Q: The target is the imidazole glycerol phosphate synthase subunit HisH from Alphaproteobacteria.

Target sequence: MARPNCVVVDYGIGNVFSVLRALERLGFSATLCSDHSKILASDRIILPGVGAFARAASELRARGLDEVIRTFVATGKPFLGICVGMQLLLDASEEFGLSKGLGIIPGTVRMISARDNDGSRCRVPLIGWCPVMETYEGAWRDTPFANLRAANTFYFVHSFQANVVDPSNRIGAHSLGTSAVTSAVVRDNVLGVQFHPERSAEAGHQFLDAFMSQTF

Starting binder sequence: DDLDEYLKILGEFLPEEDLEELRKIRDPKIRLQAVGKFAEMGAAGIEDPEEARELIEKIAAIADR

A: Every structure and every effect on binding described here is predicted by computation, not measured.

Q: The first candidate is G11S/G36A. In the binder, Gly11 in helix 1 has no steady target contact, while Gly36 in helix 3 grazes the target's Pro125 and Ser159. How does it fare?

A: It ranks better and becomes the parent sequence. Ser11 makes no lasting contact either, but Ala36 rests against the target's Val124. Its methyl group may fill a small gap, and replacing glycines generally steadies helices, though neither replacement is tested alone.

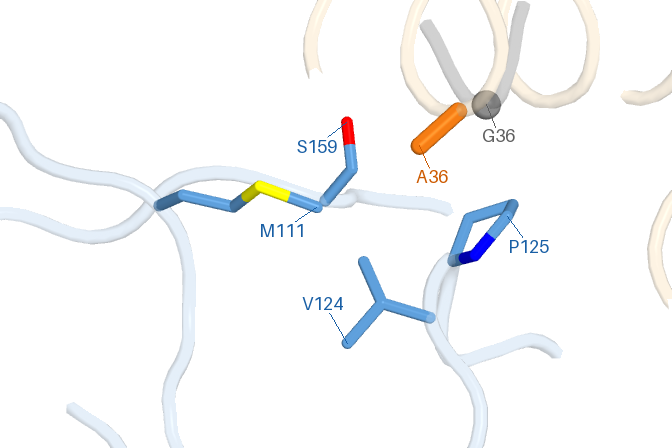
G36A near the target's Met111, Val124, Pro125 and Ser159, with the old side chain gray, the new one orange and target residues blue. Dashes in these pictures mark polar contacts in a single prediction; the description keeps to bonds found in a majority of the models.

Q: What about F38I/A43E, both in helix 3? Phe38 lies against the target's Phe96, and Ala43 brushes its Ile127 and Val157.

A: This ranks worse, so the parent sequence stays. Ile38 loses Phe96. Glu43 presses against Ile127 and Val157 and hydrogen-bonds to the target's Tyr155 and, through its backbone, Arg199. The binder shifts, gaining some contacts but losing others, including its Asp18 salt bridge to Arg55. The new contacts may not repay that displacement.

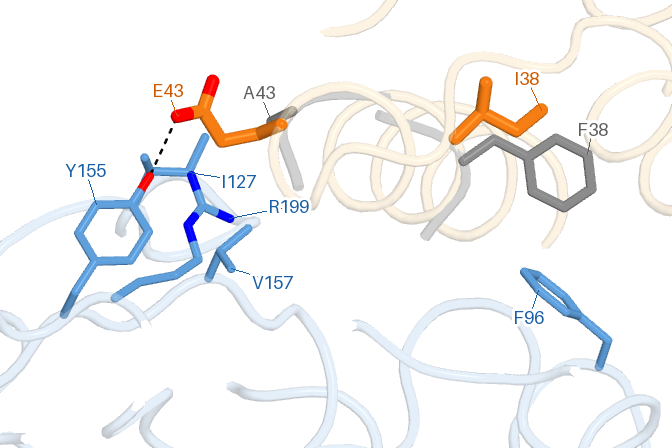
F38I/A43E with the target's Phe96, Ile127, Tyr155, Val157 and Arg199.

Q: The binder's Ala36 sits against the target's Val124. What does A36H do?

A: The candidate ranks worse. His36 hydrogen-bonds to the Val124 backbone and touches Pro125, so it has no shortage of contacts. A bulky, polar ring may simply suit this spot less well than a methyl group.

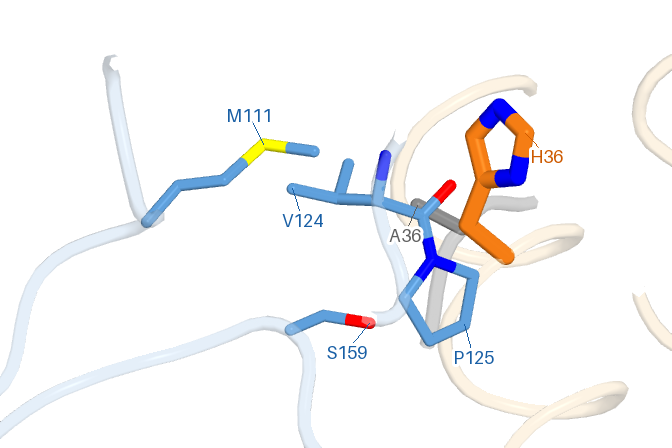
A36H beside the target's Met111, Val124, Pro125 and Ser159.

Q: Next is E40N, in helix 3. The binder's Glu40 lies against the target's Pro125, Val157 and His158, and hydrogen-bonds to both the backbone and side chain of Ser159.

A: It ranks far worse, and the binder cannot be placed reliably on the target. Asparagine is shorter and uncharged, so it probably cannot reproduce the carboxylate's bonds to Ser159.

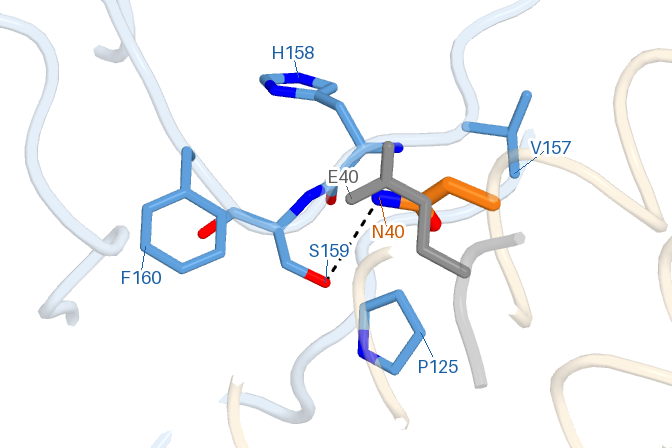
E40N with the target's Pro125, Val157, His158, Ser159 and Phe160.

Q: And E40T, replacing that same partner of the target's Ser159?

A: Threonine also ranks far worse, with no dependable binding arrangement. Its hydroxyl can form hydrogen bonds, but the short, branched side chain likely lacks the reach, and it has no charge.

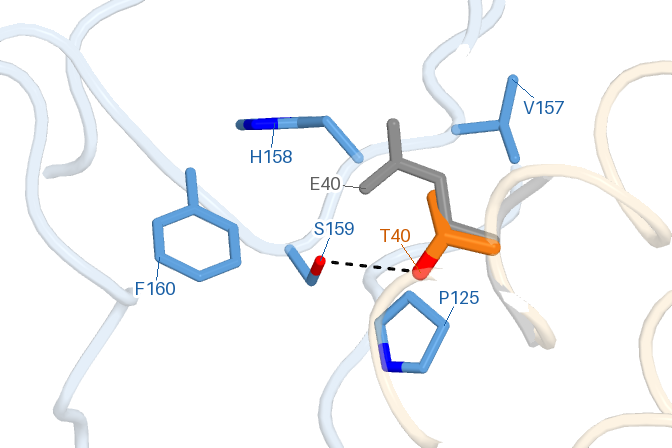
E40T with the target's Pro125, Val157, His158, Ser159 and Phe160.

Q: Consider K37F/E47F. Lys37, in helix 3, forms a salt bridge with the target's Glu95, hydrogen-bonds to its Gly51 backbone and lies along Phe96 and Phe160. The binder's loop residue Glu47 only skims the target's Arg199.

A: The pair ranks far worse, leaving the binder's position uncertain. Phenylalanine can make neither of lysine's polar bonds, a plausible cause, although E47F could contribute too.

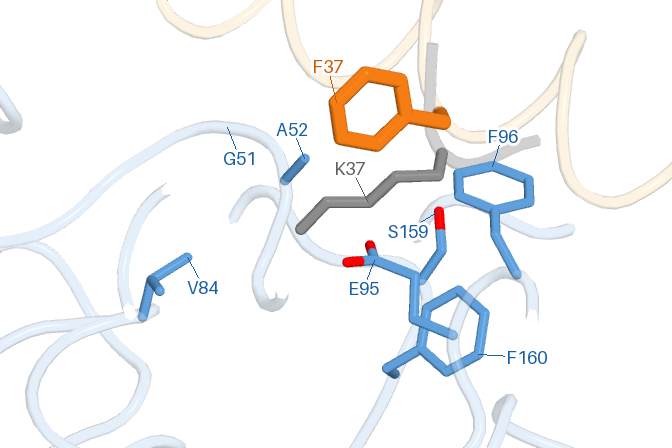
K37F among the target's Gly51, Ala52, Val84, Glu95, Phe96, Ser159 and Phe160.

Q: How about D18N/K37L? Asp18, in helix 2, pairs with the target's Arg55, and Lys37 with its Glu95 and Gly51.

A: This candidate ranks far worse and yields no trustworthy complex. Both replacements remove a charge used in a salt bridge. Leucine could mimic lysine's greasy stem but not its charged tip; how much D18N adds to the loss is unknown.

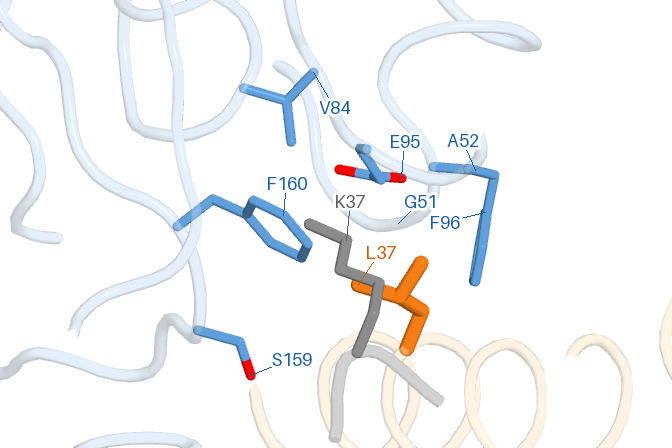
D18N/K37L at position 37, among the target's Gly51, Ala52, Val84, Glu95, Phe96, Ser159 and Phe160.

Q: What happens with K37Y alone, where lysine bonds to the target's Glu95 and Gly51?

A: It ranks far worse, again without a credible placement. Changing this position is therefore enough by itself. Tyrosine can donate a hydrogen bond, but its rigid, neutral ring seems a poor substitute for a flexible, positively charged chain.

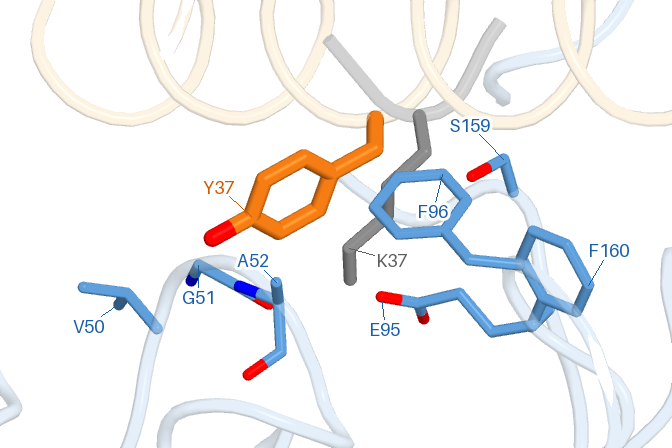
K37Y laid onto the earlier design's pose, with the target's Val50, Gly51, Ala52, Glu95, Phe96, Ser159 and Phe160.

Q: Met41, in the binder's helix 3, rests on the target's Gly51. How does M41L compare?

A: Leucine ranks worse, and the modelled placement is unreliable. Both residues are hydrophobic, so shape may be the issue: slender methionine can bend along a glycine's exposed backbone more easily than branched leucine.

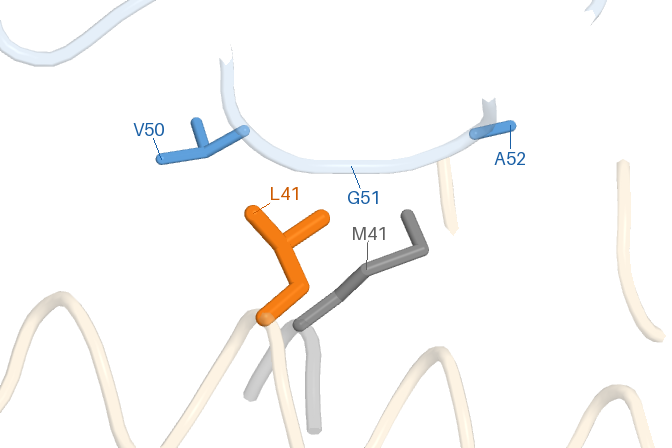
M41L next to the target's Val50, Gly51 and Ala52.

Q: Asp64, near the end of the binder's helix 4, forms a salt bridge with the target's Arg123. What comes of D64Y?

A: It ranks better and is carried forward. Tyr64 lies against Arg123 and hydrogen-bonds to the target's Val124 backbone. Aromatic rings pair well with arginine, and that contact plus the backbone bond may outweigh a salt bridge probably exposed to water.

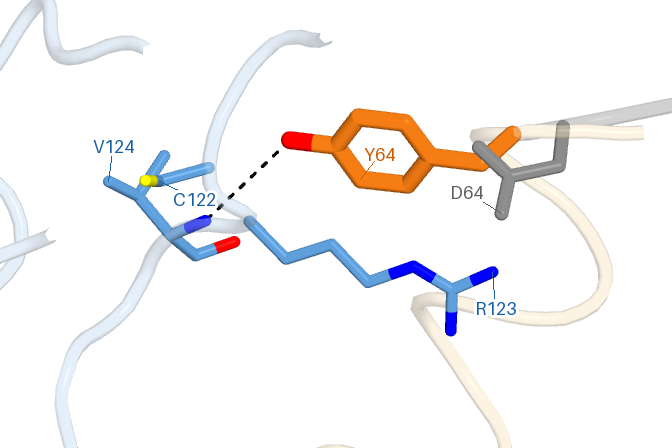
D64Y with the target's Cys122, Arg123 and Val124.

Q: Now take F38V/E40Q. The binder's Phe38 touches the target's Phe96, and Glu40 bonds to its Ser159.

A: The combination ranks far worse, with no clear way of docking. Glutamine keeps glutamate's length, which hints that the carboxylate itself matters. Valine may also be too short to reach Phe96, however, so the effects cannot be separated.

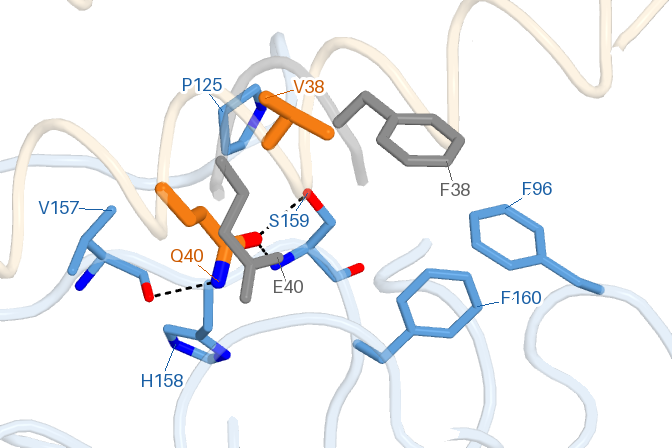
F38V/E40Q with the target's Phe96, Pro125, Val157, His158, Ser159 and Phe160.

Q: Ile46, in the loop after the binder's helix 3, hydrogen-bonds through its backbone to the target's Arg199. What about I46M?

A: Methionine ranks worse, although the backbone bond survives. The contacts do not explain the difference; perhaps isoleucine holds the loop's shape better.

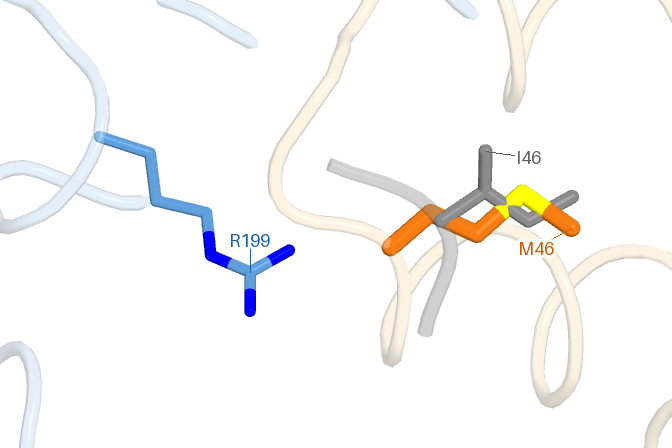
I46M near the target's Arg199.

Q: E21I replaces a glutamate in the binder's helix 2 that has no consistent contact with the target. Where does that rank?

A: Better, making this the new parent sequence. Ile21 shows no steady contact in this candidate either, so the reason is unclear. It lies near the target's Phe96, where a hydrophobic side chain might be more welcome than a charged one.

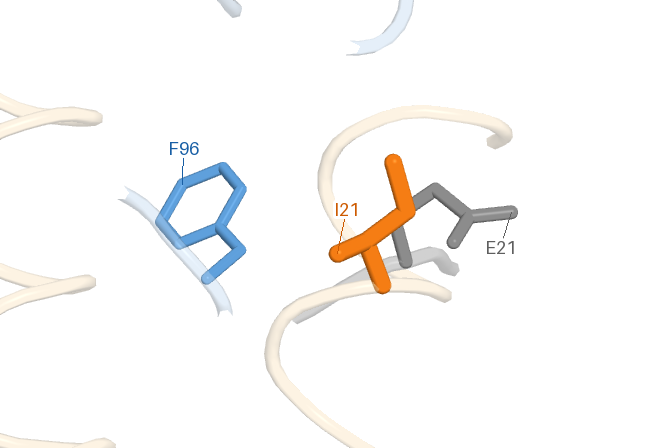
E21I near the target's Phe96.

Q: What about A36Y/Y64D? The binder's Ala36 touches the target's Val124, while Tyr64 lies along Arg123 and bonds to the Val124 backbone.

A: Together they rank worse. Tyr36 meets the target's Met111 instead of Val124, and Asp64 hardly reaches Arg123. Other contacts rearrange, with the binder's Ala39 leaving Pro125 and its Ala44 meeting Val157. Bulk at 36 may be unwelcome, as with histidine, but losing Tyr64 could also explain the result.

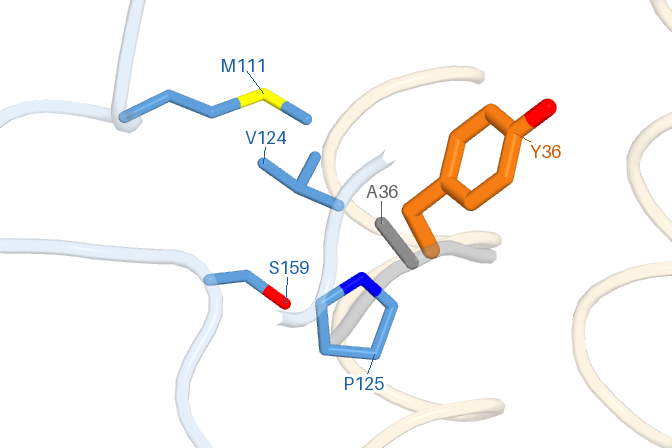
A36Y beside the target's Met111, Val124, Pro125 and Ser159.

Q: And Y64D by itself, removing the tyrosine that meets the target's Arg123 and Val124?

A: That ranks worse, so Tyr64 stays. Asp64 recovers its salt bridge with Arg123 but gives up the ring contact and backbone bond, supporting the idea that those are worth more here.

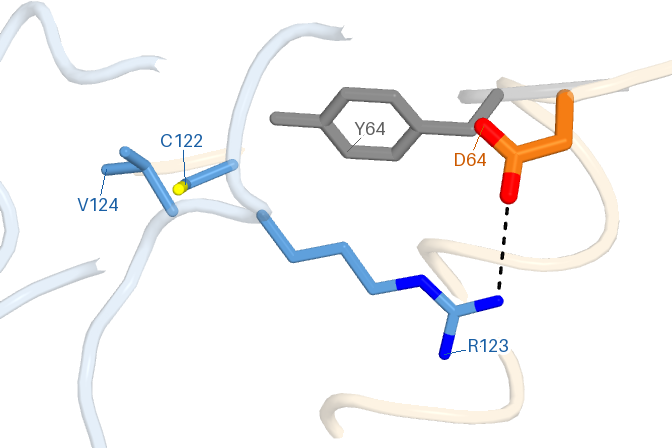
Y64D with the target's Cys122, Arg123 and Val124.

Q: In F38L/I56V, Phe38 starts out against the target's Phe96, and Ile56, in helix 4, against its Pro125 and Ile127. What is the result?

A: The candidate ranks better, and both replacements join the parent sequence. Leu38 and Val56 keep the same partners with smaller side chains, perhaps fitting more comfortably. Unlike the earlier isoleucine, leucine preserves the Phe96 contact, and it suits a helix better than isoleucine or valine. Which replacement drives the gain remains open.

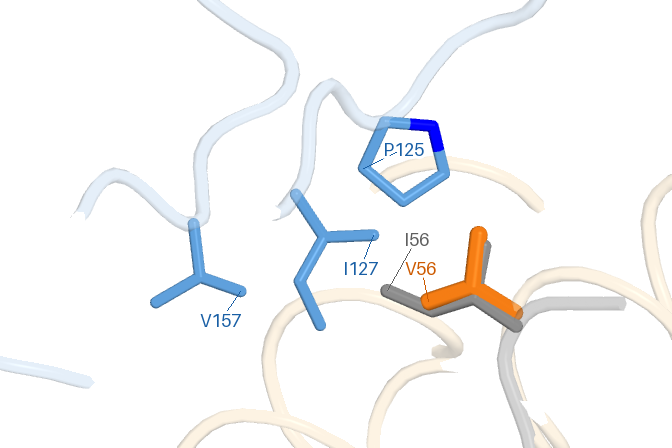
I56V with the target's Pro125, Ile127 and Val157.

Q: K37R keeps a positive charge where the binder's lysine bonds to the target's Glu95 and Gly51 and touches Phe96 and Phe160. How does it do?

A: It ranks far worse and is dropped. Arg37 retains both bonds, adds a hydrogen bond to the target's Gln87 and touches Ala52. Yet it leaves Phe96, as do the binder's Leu38 and Ile21, which touches that ring in the current parent sequence. Ala36 also loses Val124. The larger charged group probably disturbs the surrounding fit, so charge alone seems insufficient.

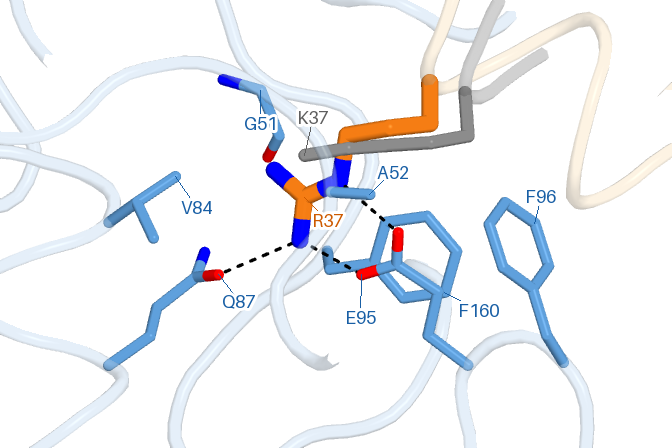
K37R among the target's Gly51, Ala52, Val84, Gln87, Glu95, Phe96 and Phe160.

Q: Which design is best overall?

A: The one carrying G11S/E21I/G36A/F38L/I56V/D64Y. It ranks far better than the starting binder, and its interface is predicted with confidence.

Final sequence: DDLDEYLKILSEFLPEEDLEILRKIRDPKIRLQAVAKLAEMGAAGIEDPEEARELVEKIAAIAYR

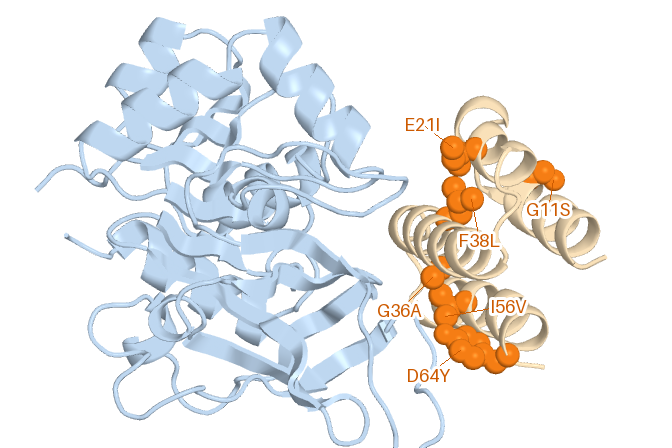
The whole final complex, with the target pale blue, the binder pale orange and side chains that differ from the start as orange spheres.

Q: What does this target want from a binder?

A: The predictions favor two charged anchors on helix 3: Lys37 for the target's Glu95 and Gly51 backbone, and Glu40 for its Ser159. Every candidate replacing either ranks far worse, even with a close chemical relative.

Around them, the predictions favor well-fitted hydrophobic side chains: a small alanine at 36 against the target's Val124, flexible methionine at 41 over Gly51 and Ala52, Leu38 and Ile21 around Phe96, and Val56 against Pro125 and Ile127. The support for Ala36 over glycine, and for Leu38 and Val56, comes from paired replacements.

At the edges, tyrosine at 64 is preferred to aspartate beside the target's Arg123 and Val124. The best design also keeps Asp18 paired with the target's Arg55, and backbone bonds from Ala44, Ile46 and Glu47 to its Arg199, with isoleucine preferred to methionine at 46.

The predictions argue against large rings at 36, leucine at 41 and, less certainly, isoleucine or valine at 38 and glutamate at 43. Above all, they discourage gaining an extra hydrogen bond at the expense of the fit around it.